Q: Which surface of the target does the binder cover, and what are the starting sequences?

A: It covers a largely greasy face formed by target helices, neighbouring strands and a loop, with acidic residues along part of it. The target is an ethyl tert-butyl ether degradation protein from Betaproteobacteria, possibly one domain of it. The binder is a 76-residue minibinder whose two helices are joined by a loop.
Target sequence: MEDRVVIKVSVYYPYTPDNRFDFTYYCNEHMPMVKDRLGDACQGIAVDRGISAEAPGSEPLYAAVCHLFFNSVEDFGAAFAPHEKEIMEDIPNYTDIKPVIQISEVLINARRSEHGPFHLHLPDTTA
Starting binder sequence: DDNDDYEYYLAIFHMAIFAQIIILLMKKLNENHHHHHSEEEEEKIKRLIKILARRFAYFFRKFRERERERERERRQ

Modelled complex:
């Protein structure tokens, strides 16, 4: 059994009061295009609308966050490179926010099962 | 002016994505030079790095050419 390191490509859109983020276009046009172009390399997508920061009623730190999951950095690179221009040129169609990207190793990614107990599988963090 | 700043930022962001991928692949290649991993896998990573580096270099040159063109237009 091969254990694969899952990576997550996260695009953060920092909140400011005057900036625009068009979630309708993003969720219905941009992200379906991205998913189609990345194909089978993309293992999952999560898109978040920011609700609040730590203080009650405060604006969120990020208006939106997108997470893309891949089995490796090379899978991301190979899938993204042929479509990079199309993906990048679409950004102004939904936002004027300056995005920030982070690539992370996913150490834990657990969700409650529909039919069973929630179980946390601890990662092997030895190098 | 604001639109020019945004387009400039997006160009830098675009190039930064390629650079980040390349750096991570180079680190993986350095960690994977152990002999028990297949030479085939190592060669695939090397080929991907070359492809990405060539795309980065191309975009960087076009970015610099566009910046020179903008500078000339502002002077006229």
């Amino acid at each position: 059994m091969e254990d694969r390191v899952v990576i997550k490509v996260s695009v953060y859109y920092p909140y400011t009061p005057d900036n625009r983020f068009d979630f309708t276009y993003y969720c219905n046009e941009h992200m379906p295009m991205v998913k189609d172009r990345l194909g089978d390399a993309c293992q999952g997508i999560a898109v978040d609308r920011g609700i609040s920061a730590e203080a009650p009623g405060s604006e969120p730190l990020y208006a939106a966050v997108c997470h893309l999951f891949f089995n490796s950095v090379e899978d991301f690179g190979a899938a993204f490179a042929p479509h990079e221009k199309e993906i990048m040129e679409d950004i102004p169609n939904y936002t004027d926010i300056k995005p920030v990207i982070q690539i992370s190793e996913v150490l834990i990614n657990a969700r409650r099962s529909e039919h069973g107990p929630f179980h946390l599988h601890l990662p092997d963090t030895t190098a | 002016d604001d639109n020019d700043d945004y387009e400039y930022y997006l160009a830098i962001f675009h190039m930064a994505i390629f650079a980040q991928i390349i750096i991570l692949l180079m680190k993986k290649l350095n960690e994977n030079h152990h002999h028990h991993h297949s030479e085939e896998e190592e060669e695939k990573i090397k080929r991907l790095i070359k492809i990405l580096a060539r795309r980065f270099a191309y975009f960087f040159r076009k970015f610099r050419e566009r910046e020179r063109e903008r500078e000339r237009e502002r002077r006229q």
All structures and all effects on binding described here are computed predictions, judged at the interface, not laboratory measurements.

Q: Take H14I + L48E first. In the parent sequence, binder His14 hydrogen-bonds to target Glu84 and touches Met88, while binder Leu48 lies against target Glu74 and Ala78. What happens?

A: The mutant ranks far worse. No reliable placement is predicted, so there are no new contacts to read. One likely problem is the acidic Glu48 arriving beside target Glu74, where like charges repel. The parent sequence stays.

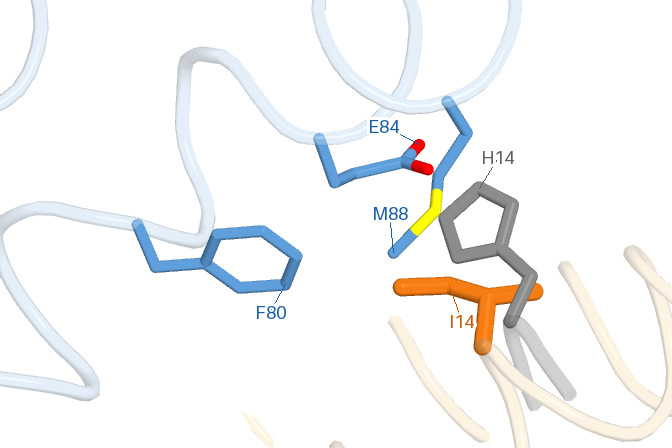
H14I in close-up, with target Phe80, Glu84 and Met88. In every panel, a dashed line is a polar contact in that particular model; a bond that most other predictions lack is treated as absent in the text.

Q: Next is Y6W + Y9E. Binder Tyr6 touches target Pro92, Asp96, Ile97 and Lys98 and hydrogen-bonds to the backbone of Thr95 and Ile97. Binder Tyr9 covers Lys98 and Pro99, with a hydrogen bond to the Pro99 backbone.

A: Binding is predicted to be severely impaired, and the parent sequence is kept. Trp6 reaches Ile91, Pro92 and Lys98 but loses both hydrogen bonds. Glu9 keeps only Lys98, and neighbouring Leu10 loses its target contacts. A charged side chain probably replaces an aromatic one poorly beside Pro99, though the two edits can't be separated.

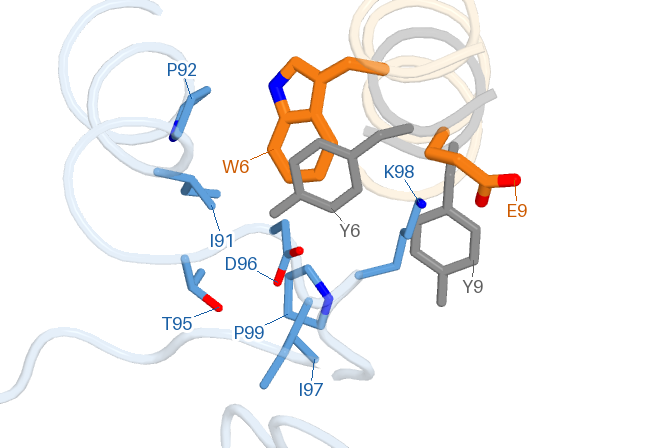
Y6W and Y9E in close-up, with target Ile91, Pro92, Thr95, Asp96, Ile97, Lys98 and Pro99.

Q: What about H14F + L25D? His14 is still the partner of target Glu84 and Met88, and binder Leu25 touches target Val73 and Glu74.

A: A large predicted loss, again without a trustworthy placement. Asp25 would put a negative charge near target Glu74, a plausible cause, but Phe14 may contribute too. The parent sequence is unchanged.

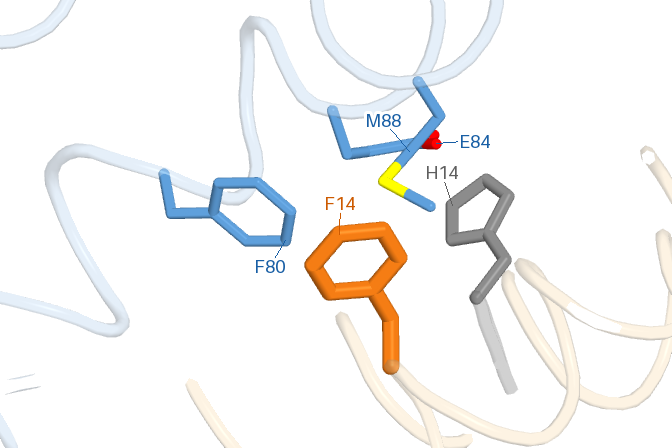
H14F laid onto the earlier design's pose, with target Phe80, Glu84 and Met88.

Q: Now H14R + I45L. His14 has the same contacts as before, and binder Ile45 only grazes target Glu74.

A: Predicted binding is improved, and this mutant becomes the parent sequence. Arg14 forms salt bridges with target Glu84 and Glu89 while still touching Met88, and Leu45 sits more firmly against Glu74. Binder Arg55 loses its salt bridge with Glu84. The positive charge at 14 probably suits this acidic patch, although Leu45 may share the credit.

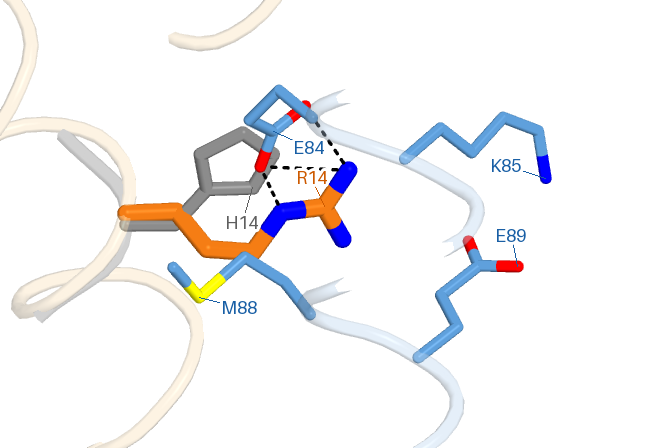
H14R in close-up, with target Glu84, Lys85, Met88 and Glu89.

Q: On that new parent, F18Y + L25V. Binder Phe18 touches target Ala81 and Glu84; Leu25 touches Val73 and Glu74.

A: Predicted binding is essentially unchanged, so the edits are not carried forward. Tyr18 gains a hydrogen bond to Glu84 but gives up Ala81, and the shorter Val25 keeps only Glu74. Small gains and losses may cancel.

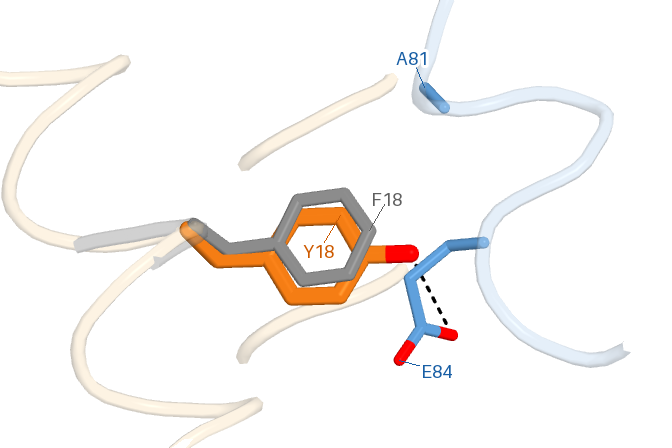
F18Y in close-up, with target Ala81 and Glu84.

Q: Then L48K + R55K. Leu48 rests on target Glu74 and Ala78, while binder Arg55 touches Ala81 and hydrogen-bonds to its backbone.

A: The mutant ranks worse, and the parent sequence stands. Lys48 makes a salt bridge with target Asp75 but loses Ala78. Lys55 keeps the Ala81 hydrogen bond and adds a salt bridge with Glu84. New charge pairs evidently don't guarantee a gain; losing greasy contact at 48 may matter more.

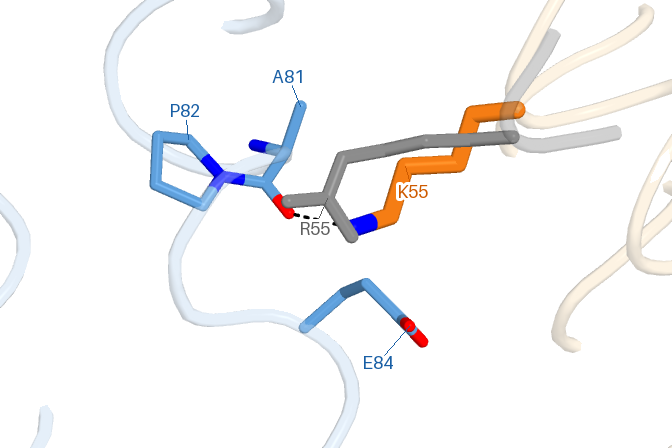
R55K in close-up, with target Ala81, Pro82 and Glu84.

Q: How does Y6F + H35N + E73K fare? Tyr6 has its loop contacts and two backbone hydrogen bonds; binder His35 and Glu73 have no lasting contact with the target.

A: It is predicted to be harmless, with no meaningful change, and is not adopted. Phe6 keeps Pro92, Asp96, Ile97 and Lys98 but loses both hydrogen bonds. The aromatic ring apparently does most of what is needed here. Asn35 and Lys73 still don't engage the target.

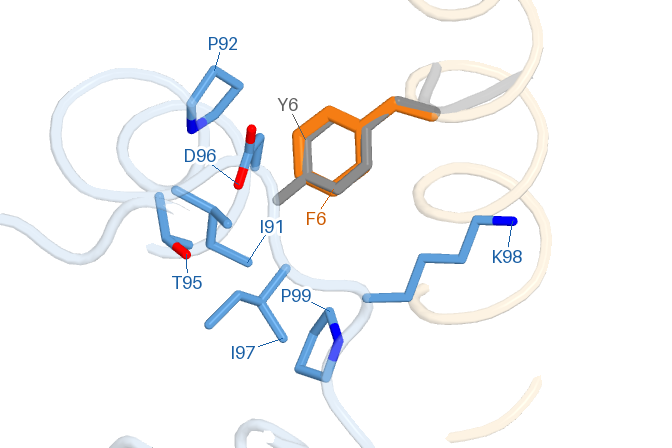
Y6F in close-up, with target Ile91, Pro92, Thr95, Asp96, Ile97, Lys98 and Pro99.

Q: And R14Y + F18V + L48S? Arg14 pairs with target Glu84 and Glu89, Phe18 touches Ala81 and Glu84, and Leu48 covers Glu74 and Ala78.

A: Much worse, so the parent sequence remains. The whole binder shifts. Tyr14 hydrogen-bonds to the Met88 backbone but has no salt bridges, Val18 keeps only Glu84, and Ser48 hydrogen-bonds to the backbone of Gly77 and Ala78. Tyr6 loses several loop contacts. Losing charge at 14 and greasy bulk at 18 and 48 is a likely combined cause.

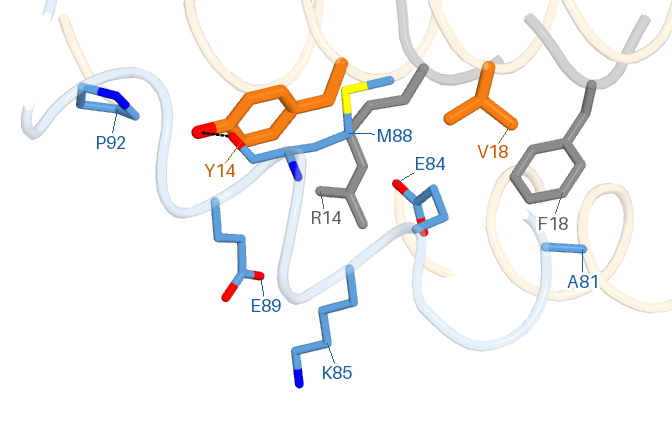
R14Y and F18V in close-up, with target Ala81, Glu84, Lys85, Met88, Glu89 and Pro92.

Q: Consider F18L + Q20M + I21Y. Phe18 has its usual contacts, binder Gln20 touches target Ile103, and binder Ile21 sits against Phe76 and Gly77.

A: Binding is predicted to be strongly reduced, with no dependable placement. The larger Tyr21 may be hard to fit beside Gly77, but nothing here isolates it. The parent sequence is retained.

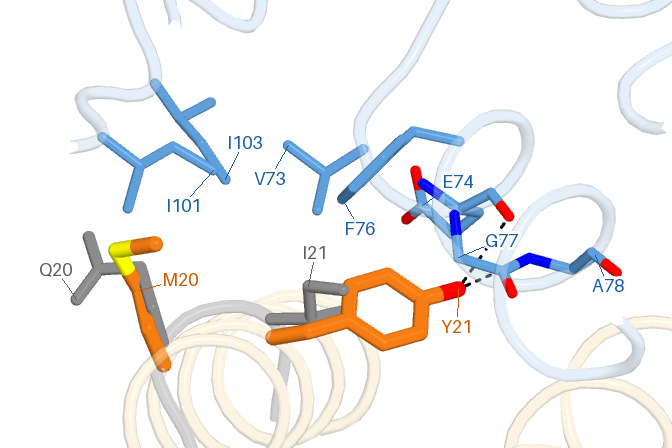
I21Y and Q20M in close-up, with target Val73, Glu74, Phe76, Gly77, Ala78, Ile101 and Ile103.

Q: What does L10F + F13M do? Binder Leu10 touches target Ile91, Pro92 and Pro99; binder Phe13 covers Met88, Pro99, Val100 and Ile101.

A: It ranks worse and is dropped. Phe10 loses Pro92, Met13 loses Val100, and both Tyr6 and Tyr9 give up contacts nearby. The original shapes probably fit this greasy patch better, even though both replacements are greasy too.

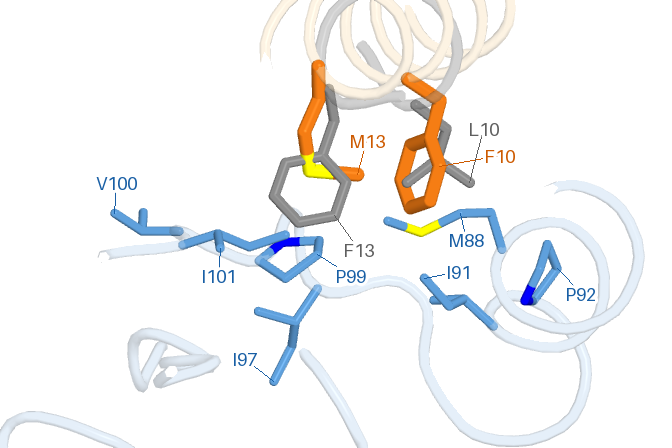
F13M and L10F in close-up, with target Met88, Ile91, Pro92, Ile97, Pro99, Val100 and Ile101.

Q: Now Y9H + L48F + F59L. Tyr9 covers Lys98 and Pro99, Leu48 touches Glu74 and Ala78, and binder Phe59 lies against Glu84.

A: Predicted binding is about the same, so the parent sequence stays. His9 keeps its hydrogen bond to the Pro99 backbone but touches only Lys98 otherwise. Phe48 adds Gly77 to its contacts, while Leu59 nearly loses Glu84. The larger greasy surface at 48 may offset losses elsewhere.

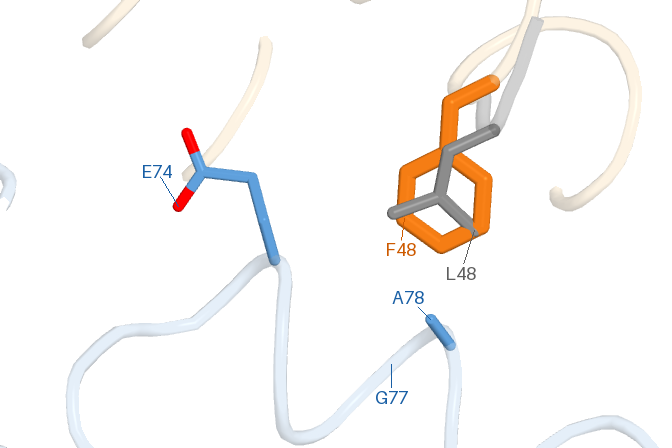
L48F in close-up, with target Glu74, Gly77 and Ala78.

Q: R14P + Q20N + L24F comes next. Arg14 holds its two acidic partners, Gln20 touches Ile103, and binder Leu24 touches Val73 and Ile103.

A: The predicted loss is large, and nothing is carried forward. Pro14 still touches Glu84 and Met88 but has no charge, Asn20 makes no lasting contact, and Phe24 loses Ile103. Proline also tends to disrupt helices, a plausible contributor.

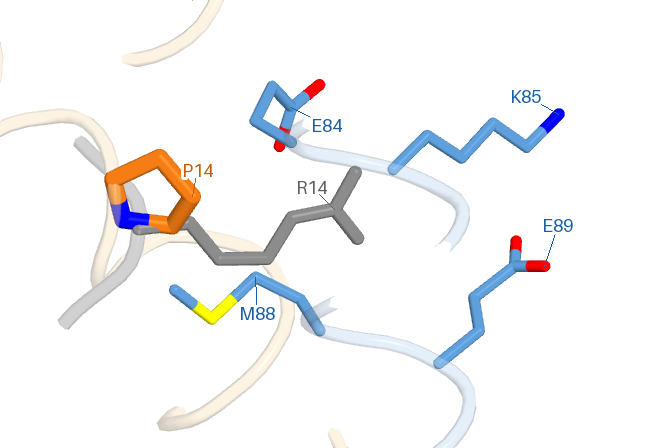
R14P in close-up, with target Glu84, Lys85, Met88 and Glu89.

Q: And Q20L + L48F + F59L? The old residues are Gln20 on target Ile103, Leu48 on Glu74 and Ala78, and Phe59 on Glu84.

A: This mutant ranks better and becomes the parent sequence. Leu20 stays on Ile103, Phe48 reaches Gly77 as well as its old partners, and Leu59 has little contact. Phe18 also gains Phe80. Greasy side chains at 20 and 48 seem to suit their surroundings, but the three edits share the credit.

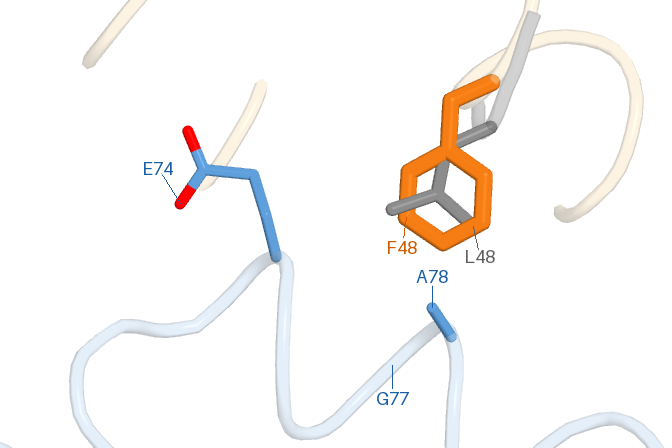
L48F in close-up, with target Glu74, Gly77 and Ala78.

Q: On this parent, Y6F + Y9F + H34A. Both tyrosines keep their loop contacts and backbone hydrogen bonds; binder His34 doesn't engage the target.

A: No real change is predicted, and the parent sequence is kept. Phe6 adds Ile91, and Phe9 keeps Lys98 and Pro99, yet the hydrogen bonds vanish. Retained aromatic contact may compensate. Ala34 remains uninvolved.

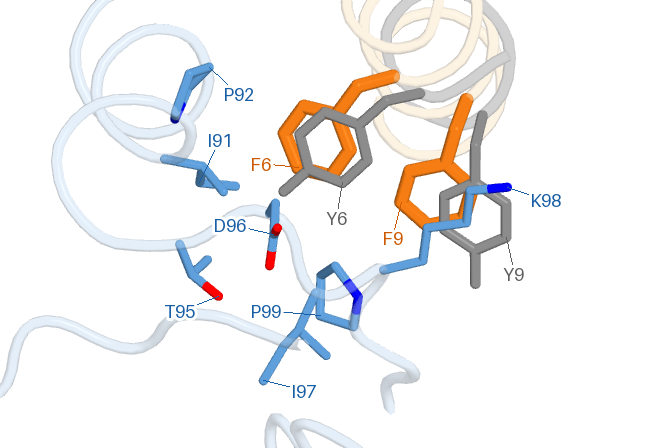
Y6F and Y9F in close-up, with target Ile91, Pro92, Thr95, Asp96, Ile97, Lys98 and Pro99.

Q: What of R14M + E41L + R55Y? Arg14 bridges to Glu84 and Glu89, binder Glu41 has no lasting contact, and Arg55 hydrogen-bonds to the Ala81 backbone.

A: It is predicted to be very harmful, without a credible placement. Removing the positive charge at 14 is a likely factor, but the other edits cloud the picture. The parent sequence holds.

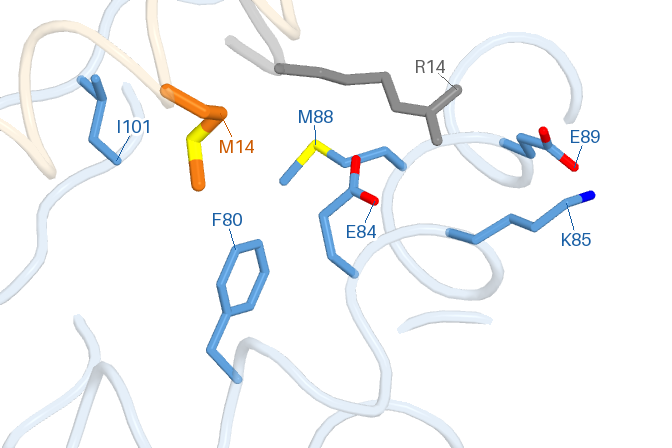
R14M laid onto the earlier design's pose, with target Phe80, Glu84, Lys85, Met88, Glu89 and Ile101.

Q: Y9I + R14I + L59K? Tyr9 and Arg14 have the roles already described, and Leu59 has only marginal contact with Glu84.

A: Far worse again, and not adopted. Ile9 loses Pro99 and the hydrogen bond; Ile14 touches Phe80, Glu84 and Met88 but loses both salt bridges. Lys59 gains one with Glu84, which evidently doesn't make up for the rest.

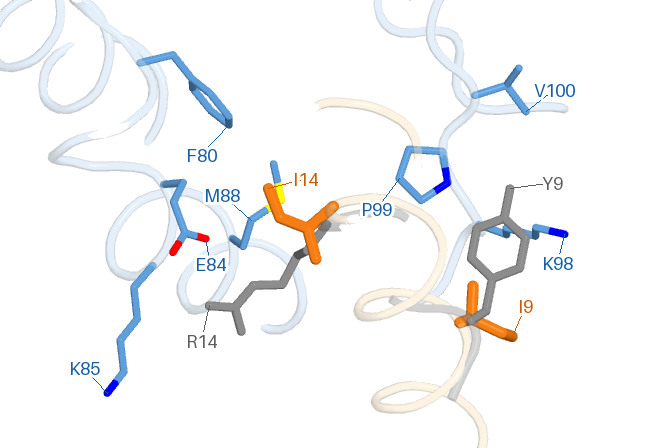
R14I and Y9I in close-up, with target Phe80, Glu84, Lys85, Met88, Lys98, Pro99 and Val100.

Q: Finally, Y6F + Y9F without any third edit, replacing the same two tyrosines on the target loop?

A: Predicted binding is unchanged, so the parent sequence stays. Both rings keep their loop contacts, and Phe6 adds Ile91, while the hydrogen bonds disappear. As a pair, the two hydroxyl groups look dispensable.

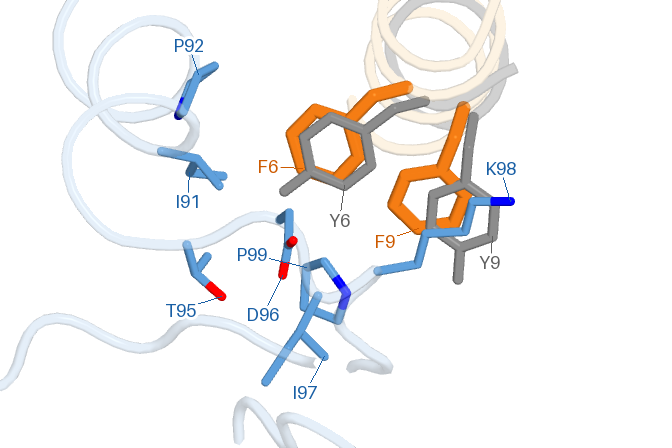
Y6F and Y9F in close-up, with target Ile91, Pro92, Thr95, Asp96, Ile97, Lys98 and Pro99.

Q: Which design comes out best?

A: The one carrying H14R, I45L, Q20L, L48F and F59L, which is predicted to bind far better than the start.
Best binder sequence: DDNDDYEYYLAIFRMAIFALIIILLMKKLNENHHHHHSEEEEEKLKRFIKILARRFAYLFRKFRERERERERERRQ

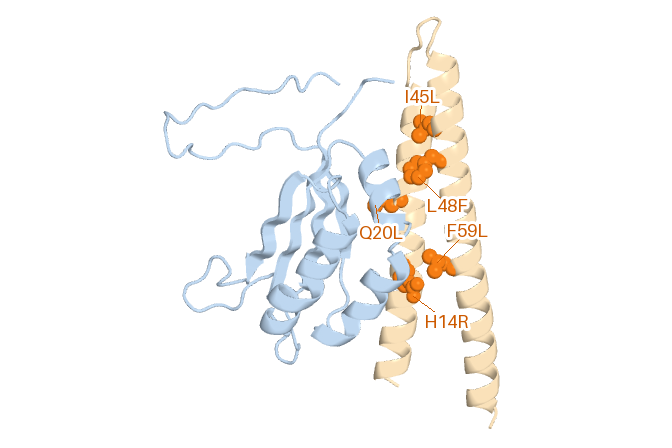
The whole complex, target pale blue and binder pale orange, with side chains that differ from the start as orange spheres.

Q: So what does this target want from a binder?

A: The predictions favor a mostly greasy first helix with well-placed charge. Position 14 wants arginine facing target Glu84 and Glu89; every replacement tried there came in a mutant that ranked far worse, always alongside other edits. Positions 6 and 9 want aromatic rings against the loop around Pro99, and phenylalanine serves about as well as tyrosine. Leu10, Phe13, Ile21 and Leu24 are best left alone, since the mutants changing them lost ground. Position 18 accepts Phe or Tyr, while smaller greasy residues appeared only in losing combinations. Position 25 tolerates Val, but Asp is risky near Glu74.

On the second helix, position 48 favors a greasy residue, with Phe a good choice; Glu, Lys and Ser all came with losses. Arg55 is worth keeping. Above all, avoid acidic side chains near Glu74, and don't expect a new salt bridge to repay lost greasy or aromatic contact. Most of these edits were tested together, so the lessons for single positions remain tentative.